Antibody variants against a bacterial mRNA interferase

The surface this antibody Fv covers on its target, a bacterial mRNA interferase, is built from strands and neighbouring loops, with a tryptophan among many charged side chains. The structures and binding outcomes described here all come from computation, and none is measured.

Target sequence: MTDFKQRDIYWIDLEPTKGAETRKLRPCVIIQSDLVNVQSRTVIVAPLLLQHKPWPFAVNLEPTEKNGLDKDRHINLKQLRAVDISRIGKKQGRLENRYKDPIKAALMIIFDL

Starting design: VH: QVQLVQSGAEVKKPGSSVKVSCKASGYTFTSGNIEWVRQAPGQGLEWMGIIFTVDGDTDYNQRFKGRVTITADESTSTAYMELSSLRSEDTAVYYCARSPPDGISYYDLWGQGTLVTVSS VL: DIVMTQTPLSLSVTPGQPASISCRSSQSLPSDEGNGFLHWYLQKPGQSPQLLIYEDSKRASGVPDRFSGSGSGTDFTLKISRVEAEDVGVYYCMQSRGRSPTFGQGTKLEIK

The two are predicted to dock like this:
Amino acid sequence: MTDFKQRDIYWIDLEPTKGAETRKLRPCVIIQSDLVNVQSRTVIVAPLLLQHKPWPFAVNLEPTEKNGLDKDRHINLKQLRAVDISRIGKKQGRLENRYKDPIKAALMIIFDL
Amino acid sequence: QVQLVQSGAEVKKPGSSVKVSCKASGYTFTSGNIEWVRQAPGQGLEWMGIIFTVDGDTDYNQRFKGRVTITADESTSTAYMELSSLRSEDTAVYYCARSPPDGISYYDLWGQGTLVTVSS
Amino acid sequence: DIVMTQTPLSLSVTPGQPASISCRSSQSLPSDEGNGFLHWYLQKPGQSPQLLIYEDSKRASGVPDRFSGSGSGTDFTLKISRVEAEDVGVYYCMQSRGRSPTFGQGTKLEIK
Repeated sequence: MTDFKQRDIYWIDLEPTKGAETRKLRPCVIIQSDLVNVQSRTVIVAPLLLQHKPWPFAVNLEPTEKNGLDKDRHINLKQLRAVDISRIGKKQGRLENRYKDPIKAALMIIFDL
Repeated sequence: QVQLVQSGAEVKKPGSSVKVSCKASGYTFTSGNIEWVRQAPGQGLEWMGIIFTVDGDTDYNQRFKGRVTITADESTSTAYMELSSLRSEDTAVYYCARSPPDGISYYDLWGQGTLVTVSS
Repeated sequence: DIVMTQTPLSLSVTPGQPASISCRSSQSLPSDEGNGFLHWYLQKPGQSPQLLIYEDSKRASGVPDRFSGSGSGTDFTLKISRVEAEDVGVYYCMQSRGRSPTFGQGTKLEIK
């Protein structure tokens, strides 16, 4: 029941979508706390989009063997999404623990906390 | 030379466990992941799981979860797959294979395979 | 799981003639951001599988250019422009999009 851990990175099918929402199969990081992983058929994720961005709410990532990324990306926390677990594809890797604080800071900006 | 060398064939009784080793040589162990695939006699290939060699994290095929444990020892460049509560349908050749660290699983290097026979 | 269906399951080919193997997936395997999720292997008699084609159409190191992969979405094809005696074995397609990678049933290629 806790197969999907915070900071795990998976390929996730984001179709169907609308408008400017992120589409297609993308690497995504599990954002939700492991404490809320109880018997849910959904998990809260954020897409890892190409390139670094200068925005204060973008968490920029570089490829490592641990996170499994092939290119520079950023976590797009403006596109948090609860997805059904059937959308989750192959595990790509896991985000390094050092990004927990930048993610927290970005979420505080996004939600004015 | 770049290779994956597996432990030798095993004959097991139902209900027991088997642990197969996979030793990497000729490349940096953490530059690729290790995945396990089995092939029952006269049948196709079935994925069992992955170990991310940089930190020991794993993911398993749901049909084996609870019975399969994959581990690695970086100091010896060796991955292990242990399958418990063996049944006769677990008779197969077990392969380890290397995949790229970027999460696109294709297998550019395979071990020689380990035959595990489960019989009473 | 994503089901992979190969056709034909058996193929008998005269040396020097072309061969074609089809692989169909139960779900689309998108090729976006330059990543492909469909791969091909050859298992020669008595050997481990070996990679032929990765990410839909890329040839693995050391694989002759008479092997080519093509396709997108749910339909993929492996072609051998001129079959040689060393090509005998079982060909498998594999998808790596899903939570668990899955293989086709295999296509046995023989020389007649």

Numbering is sequential along each chain. Binder residues carry the label VH or VL, and unlabelled residues belong to the target. Each mutant is made from, and compared with, the best design so far, called the incumbent.

Q: What do VH I50T, VH F52I and VL N35S do to the starting design?

A: The predicted effect is strongly negative. In the incumbent, VH Phe52 in CDR-H2 lies across Lys91, Gln92 and Gly93, VH Ile50 grazes Lys90, and VL Asn35 rests on Trp11. The mutant has no reliable modelled placement. Smaller side chains may leave these surfaces uncovered, but no single change can be blamed.

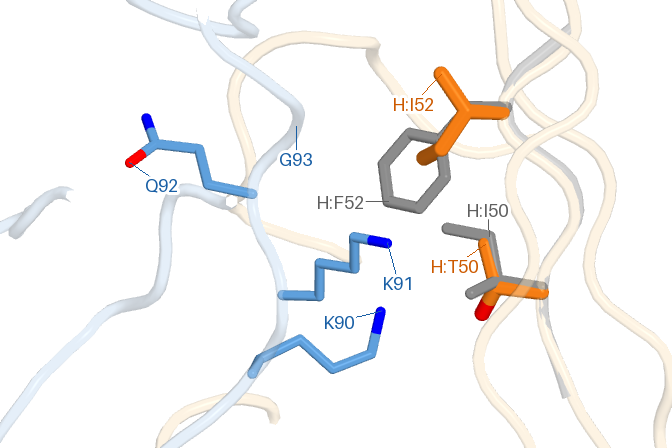
VH F52I and I50T are laid onto the incumbent's pose near Lys90, Lys91, Gln92 and Gly93, with old side chains gray, new ones orange and target residues blue. In every panel, a dashed line is a polar contact in that particular model; the text counts only contacts that most of the models share.

Q: How does VH I104F, in CDR-H3, fare alone?

A: It is expected to hurt badly. VH Ile104 sits against the strand residue Trp11, and with phenylalanine no dependable pose emerges. Both side chains are hydrophobic, so the ring's size or shape is the likely problem.

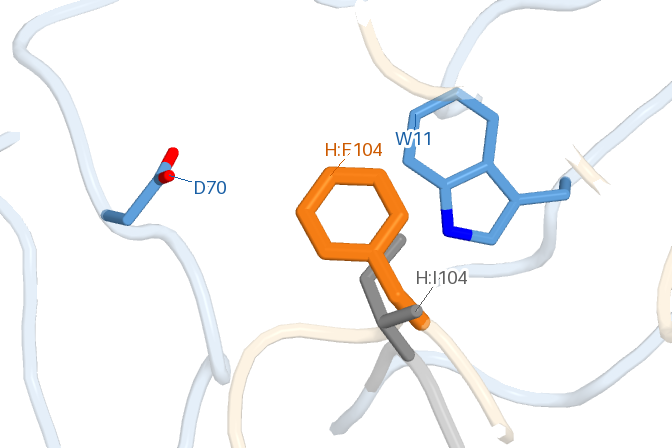
VH I104F is shown with Trp11 and Asp70.

Q: What follows from VH D102Q, VH I104Y and VL E33Q?

A: A large predicted loss follows. VH Asp102 only brushes the target, but VL Glu33 in CDR-L1 forms salt bridges with Arg26 and Arg73, which neutral glutamine cannot make. The mutant's placement is uncertain. Losing that charge or again putting a ring beside Trp11 could be responsible.

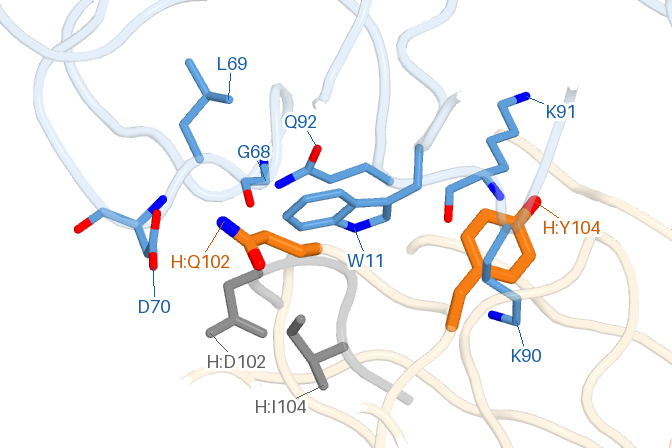
VH D102Q and I104Y are overlaid on the incumbent's pose near Trp11, Gly68, Asp70 and Gln92.

Q: Do VH F52D, VL G98Y and VL R99W help or hurt?

A: They are expected to hurt greatly, and the complex cannot be modelled with confidence. In the incumbent's CDR-L3, VL Gly98 hydrogen-bonds to Lys90, backbone to backbone, and VL Arg99 leans on Phe4. Bulky rings may crowd this close approach, while aspartate is probably a poor substitute for the flat face of VH Phe52.

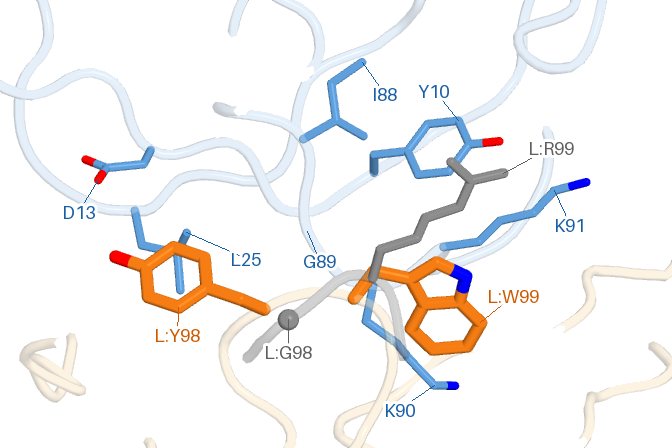
VL R99W and G98Y are overlaid on the incumbent's pose near Tyr10, Ile88, Gly89 and Lys90.

Q: What about VH D55Q, VL S96E and VL R97N?

A: The predicted loss is large. VH Asp55 and VL Ser96 make only glancing contacts, whereas VL Arg97 pairs with Asp13, lies against Leu25 and bonds to the Lys90 backbone. Asparagine lacks arginine's reach and charge, a plausible cause, though there is no trustworthy mutant pose to check.

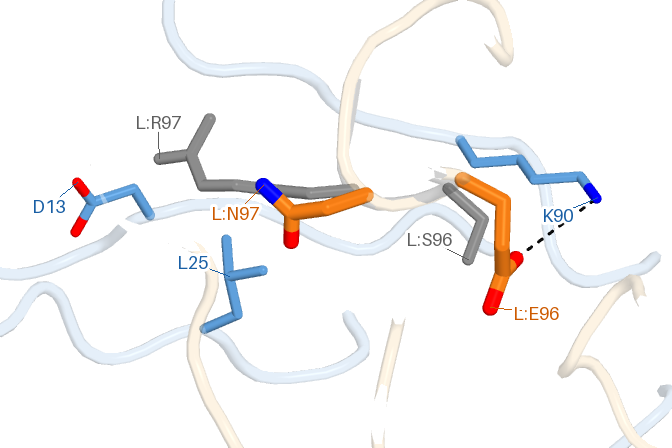
VL R97N and S96E are shown with Asp13, Leu25 and Lys90.

Q: What does VL N35Y do by itself?

A: It brings a large predicted gain and becomes the incumbent. Asparagine at this CDR-L1 position rests on Trp11. Tyrosine keeps that contact, reaches Asp70, and hydrogen-bonds to both Asp70 and Arg73, while VH Asp102 also settles against Asp70. A ring with a polar tip seems well suited to a tryptophan bordered by charged residues.

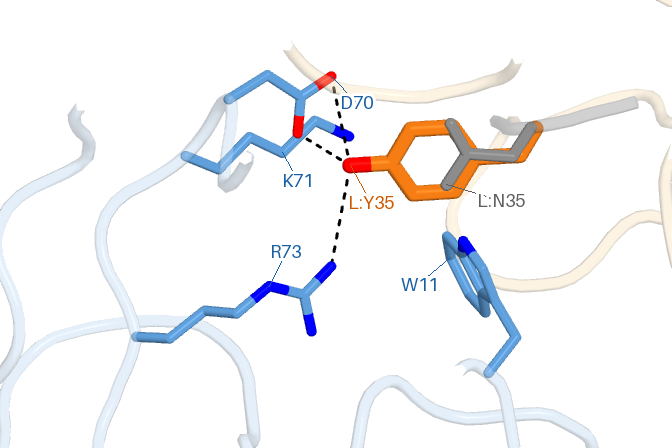
VL N35Y is shown with Trp11, Asp70, Lys71 and Arg73.

Q: How does a mutant with VH F52Y, VL G36S and VL P101D compare?

A: The predicted effect is negative. VH Tyr52 hydrogen-bonds to the Lys91 backbone but gives up phenylalanine's packing against Gln92 and Gly93. VL Asp101 trades proline's packing on Lys90 for a salt bridge, and VL position 36 stays off the target. Elsewhere, VH Asp55 pairs with Lys91, but VH Val54 leaves Glu65 and VH Asp59 leaves Lys91. The lost packing may outweigh the new polar bonds.

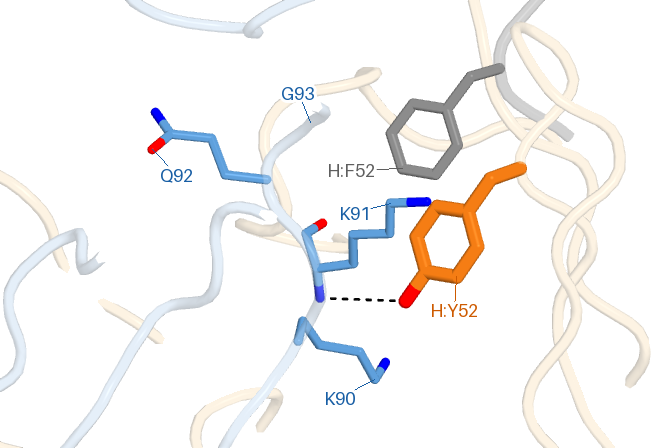
VH F52Y is shown with Lys90, Lys91, Gln92 and Gly93.

Q: What comes of VH D102K, VH G103T and VL D32Q?

A: Together they are expected to help, and all three carry forward. Where VH Asp102 touches Gly68 and Asp70, lysine stretches along Thr64, Glu65, Leu69 and Asp70. Hydrogen bonds are lost from VH position 103 to Gly68, from VL position 32 to Leu25, and from VL Tyr35 to Arg73. A long, positive side chain on this acidic loop plausibly compensates, although its contribution is not isolated.

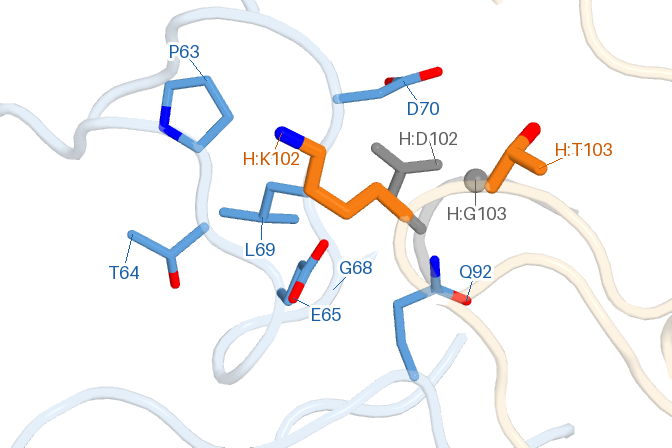
VH D102K and G103T are shown with Thr64, Glu65, Gly68, Leu69, Asp70 and Gln92.

Q: What is the effect of VH S31Q, VH D55N and VL R99G?

A: The result is a large predicted loss. VH Asn55 cannot keep aspartate's salt bridge with Lys66, and glycine removes the VL Arg99 side chain that spreads over Phe4, Tyr10 and Gly89. VH position 31 skims Glu65 either way. New contacts from VH Thr103 to Trp11 and Asp70 apparently fall short of making up the difference.

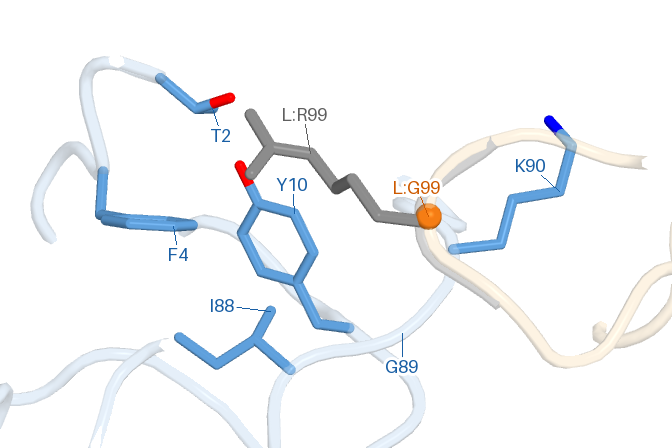
VL R99G is shown with Phe4, Tyr10, Ile88, Gly89 and Lys90.

Q: How do VH T58E, VH S105E and VL P101W fare?

A: Their predicted effect is strongly negative. VH Glu105 replaces serine's hydrogen bond to Lys90 with a salt bridge, and VL Trp101 touches that lysine as proline does. However, Lys90 loses its salt bridge with VH Glu35 and its contact with VH Trp47, which suggests crowding. VH position 58 also loses its backbone hydrogen bond to Lys91.

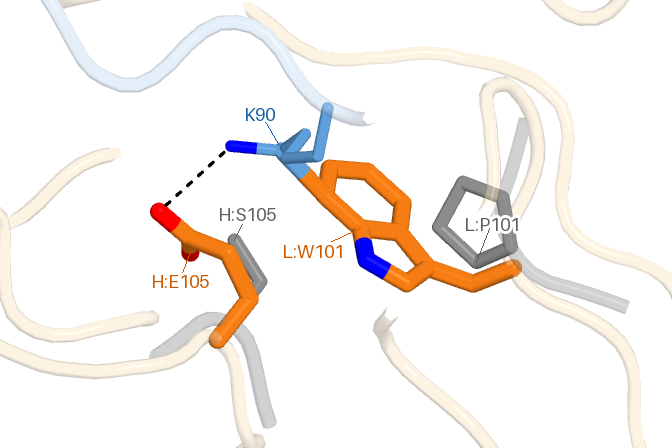
VH S105E and VL P101W are shown with Lys90.

Q: What happens with VH I50N, VL E33D and VL F37E?

A: This set is expected to hurt severely. VL Asp33 keeps glutamate's bridge to Arg73 but loses Arg26, Leu50 and Lys71, presumably because it is shorter. VL Glu37 exchanges aromatic packing on Trp11 and Leu25 for a bridge to Lys90, and the VH Glu35 bridge again disappears. VH Asn50 makes no lasting contact. The new ion pair appears merely to replace an existing one.

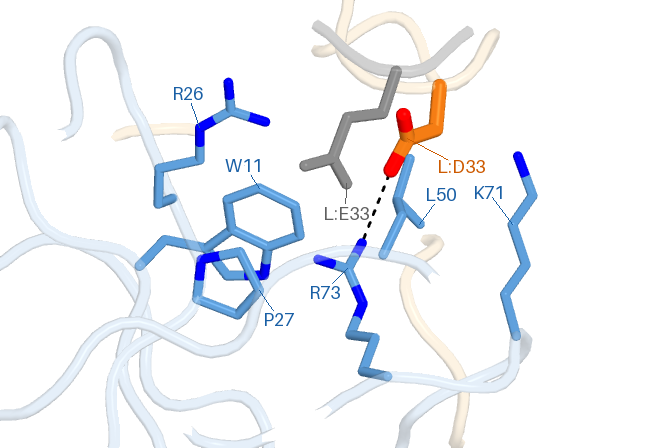
VL E33D is shown with Arg26, Leu50, Lys71 and Arg73.

Q: Where do VH T103G, VL Q32D and VL P101D lead?

A: They give a predicted gain, and this mutant becomes the incumbent. The first two changes restore starting residues: VH Gly103 regains its backbone bond with Gly68, and VL Asp32 adds a salt bridge to its contact with Lys24. VL Asp101 both packs and pairs with Lys90, and the VH Glu35 bridge survives, though VH Trp47 and VH Ser105 let go of that lysine. VL Tyr35 recovers its bond to Arg73. Since VL P101D also appears in an earlier losing mutant, credit belongs to the combination.

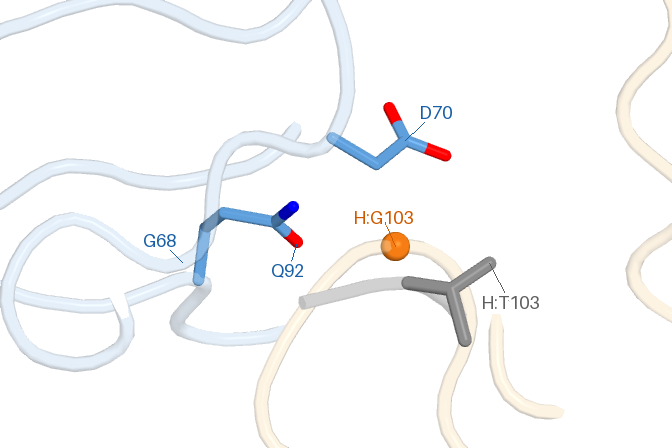
VH T103G is shown with Gly68, Asp70 and Gln92.

Q: What do VH G32H, VH P101A and VL D56I do?

A: The predicted effect is about neutral, so the incumbent stays. VH position 32 and VL position 56 have no stable target contact before or after, and VH Ala101 meets Glu65 as proline does. The backbone bond from VH Thr58 to Lys91 drops out at little apparent cost.

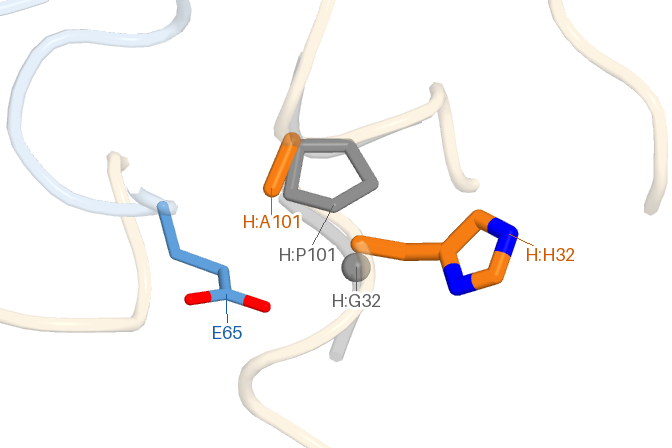
VH P101A and G32H are shown with Glu65.

Q: How does the combination of VH E35W, VH P101Q and VH K102Y compare?

A: It produces a predicted loss. VH Trp35 forfeits the salt bridge to Lys90, and VH Gln101 no longer meets Glu65. VH Tyr102 keeps Thr64 and Glu65 but misses lysine's contacts from Gly68 to Asp70. Any of these could contribute.

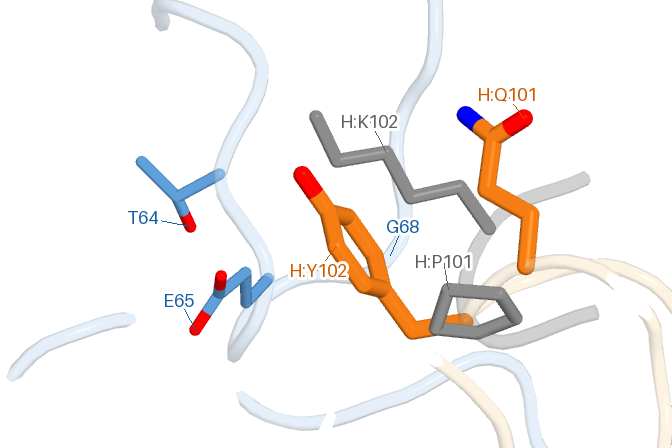
VH K102Y and P101Q are shown near Thr64, Glu65 and Gly68, with the incumbent laid onto the mutant's pose.

The best design overall is the mutant made by VH T103G, VL Q32D and VL P101D. Its net differences from the start are VH D102K, VL N35Y and VL P101D, which together give a large predicted gain and a confidently modelled interface.

Final design: VH: QVQLVQSGAEVKKPGSSVKVSCKASGYTFTSGNIEWVRQAPGQGLEWMGIIFTVDGDTDYNQRFKGRVTITADESTSTAYMELSSLRSEDTAVYYCARSPPKGISYYDLWGQGTLVTVSS VL: DIVMTQTPLSLSVTPGQPASISCRSSQSLPSDEGYGFLHWYLQKPGQSPQLLIYEDSKRASGVPDRFSGSGSGTDFTLKISRVEAEDVGVYYCMQSRGRSDTFGQGTKLEIK

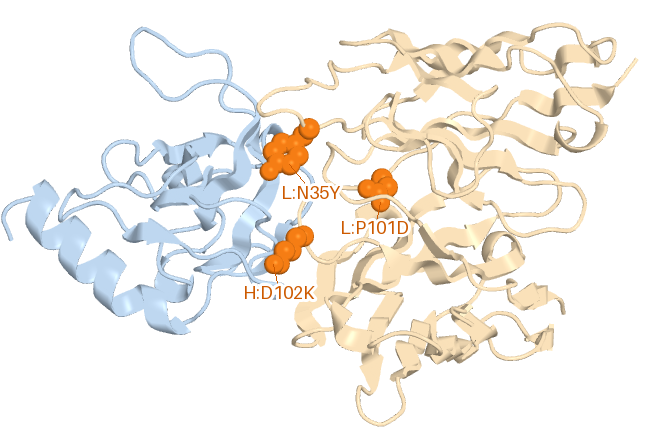
The whole final complex is shown with the target pale blue, the binder pale orange and side chains that differ from the start as orange spheres.

Around Trp11, the predictions favor a tyrosine at VL 35 that also reaches Asp70 and Arg73, and isoleucine over an aromatic ring at VH 104. These two preferences rest on single changes, while the rest are inferred from grouped changes and contacts. Phenylalanines at VL 37 and VH 52 supply packing, and glycines at VH 103 and VL 98 accommodate backbone hydrogen bonds.

The predictions also favor opposite charges with enough reach: VL Glu33 for Arg26 and Arg73, VL Asp32 for Lys24, VH Asp55 for Lys66, VL Arg97 for Asp13, and VH Glu35 with VL Asp101 for Lys90. Long side chains suit VH 102, where lysine follows the acidic loop, and VL 99, where arginine covers Phe4 and Tyr10. Shortening these side chains, crowding Lys90, or trading aromatic packing for another polar bond is expected to hurt.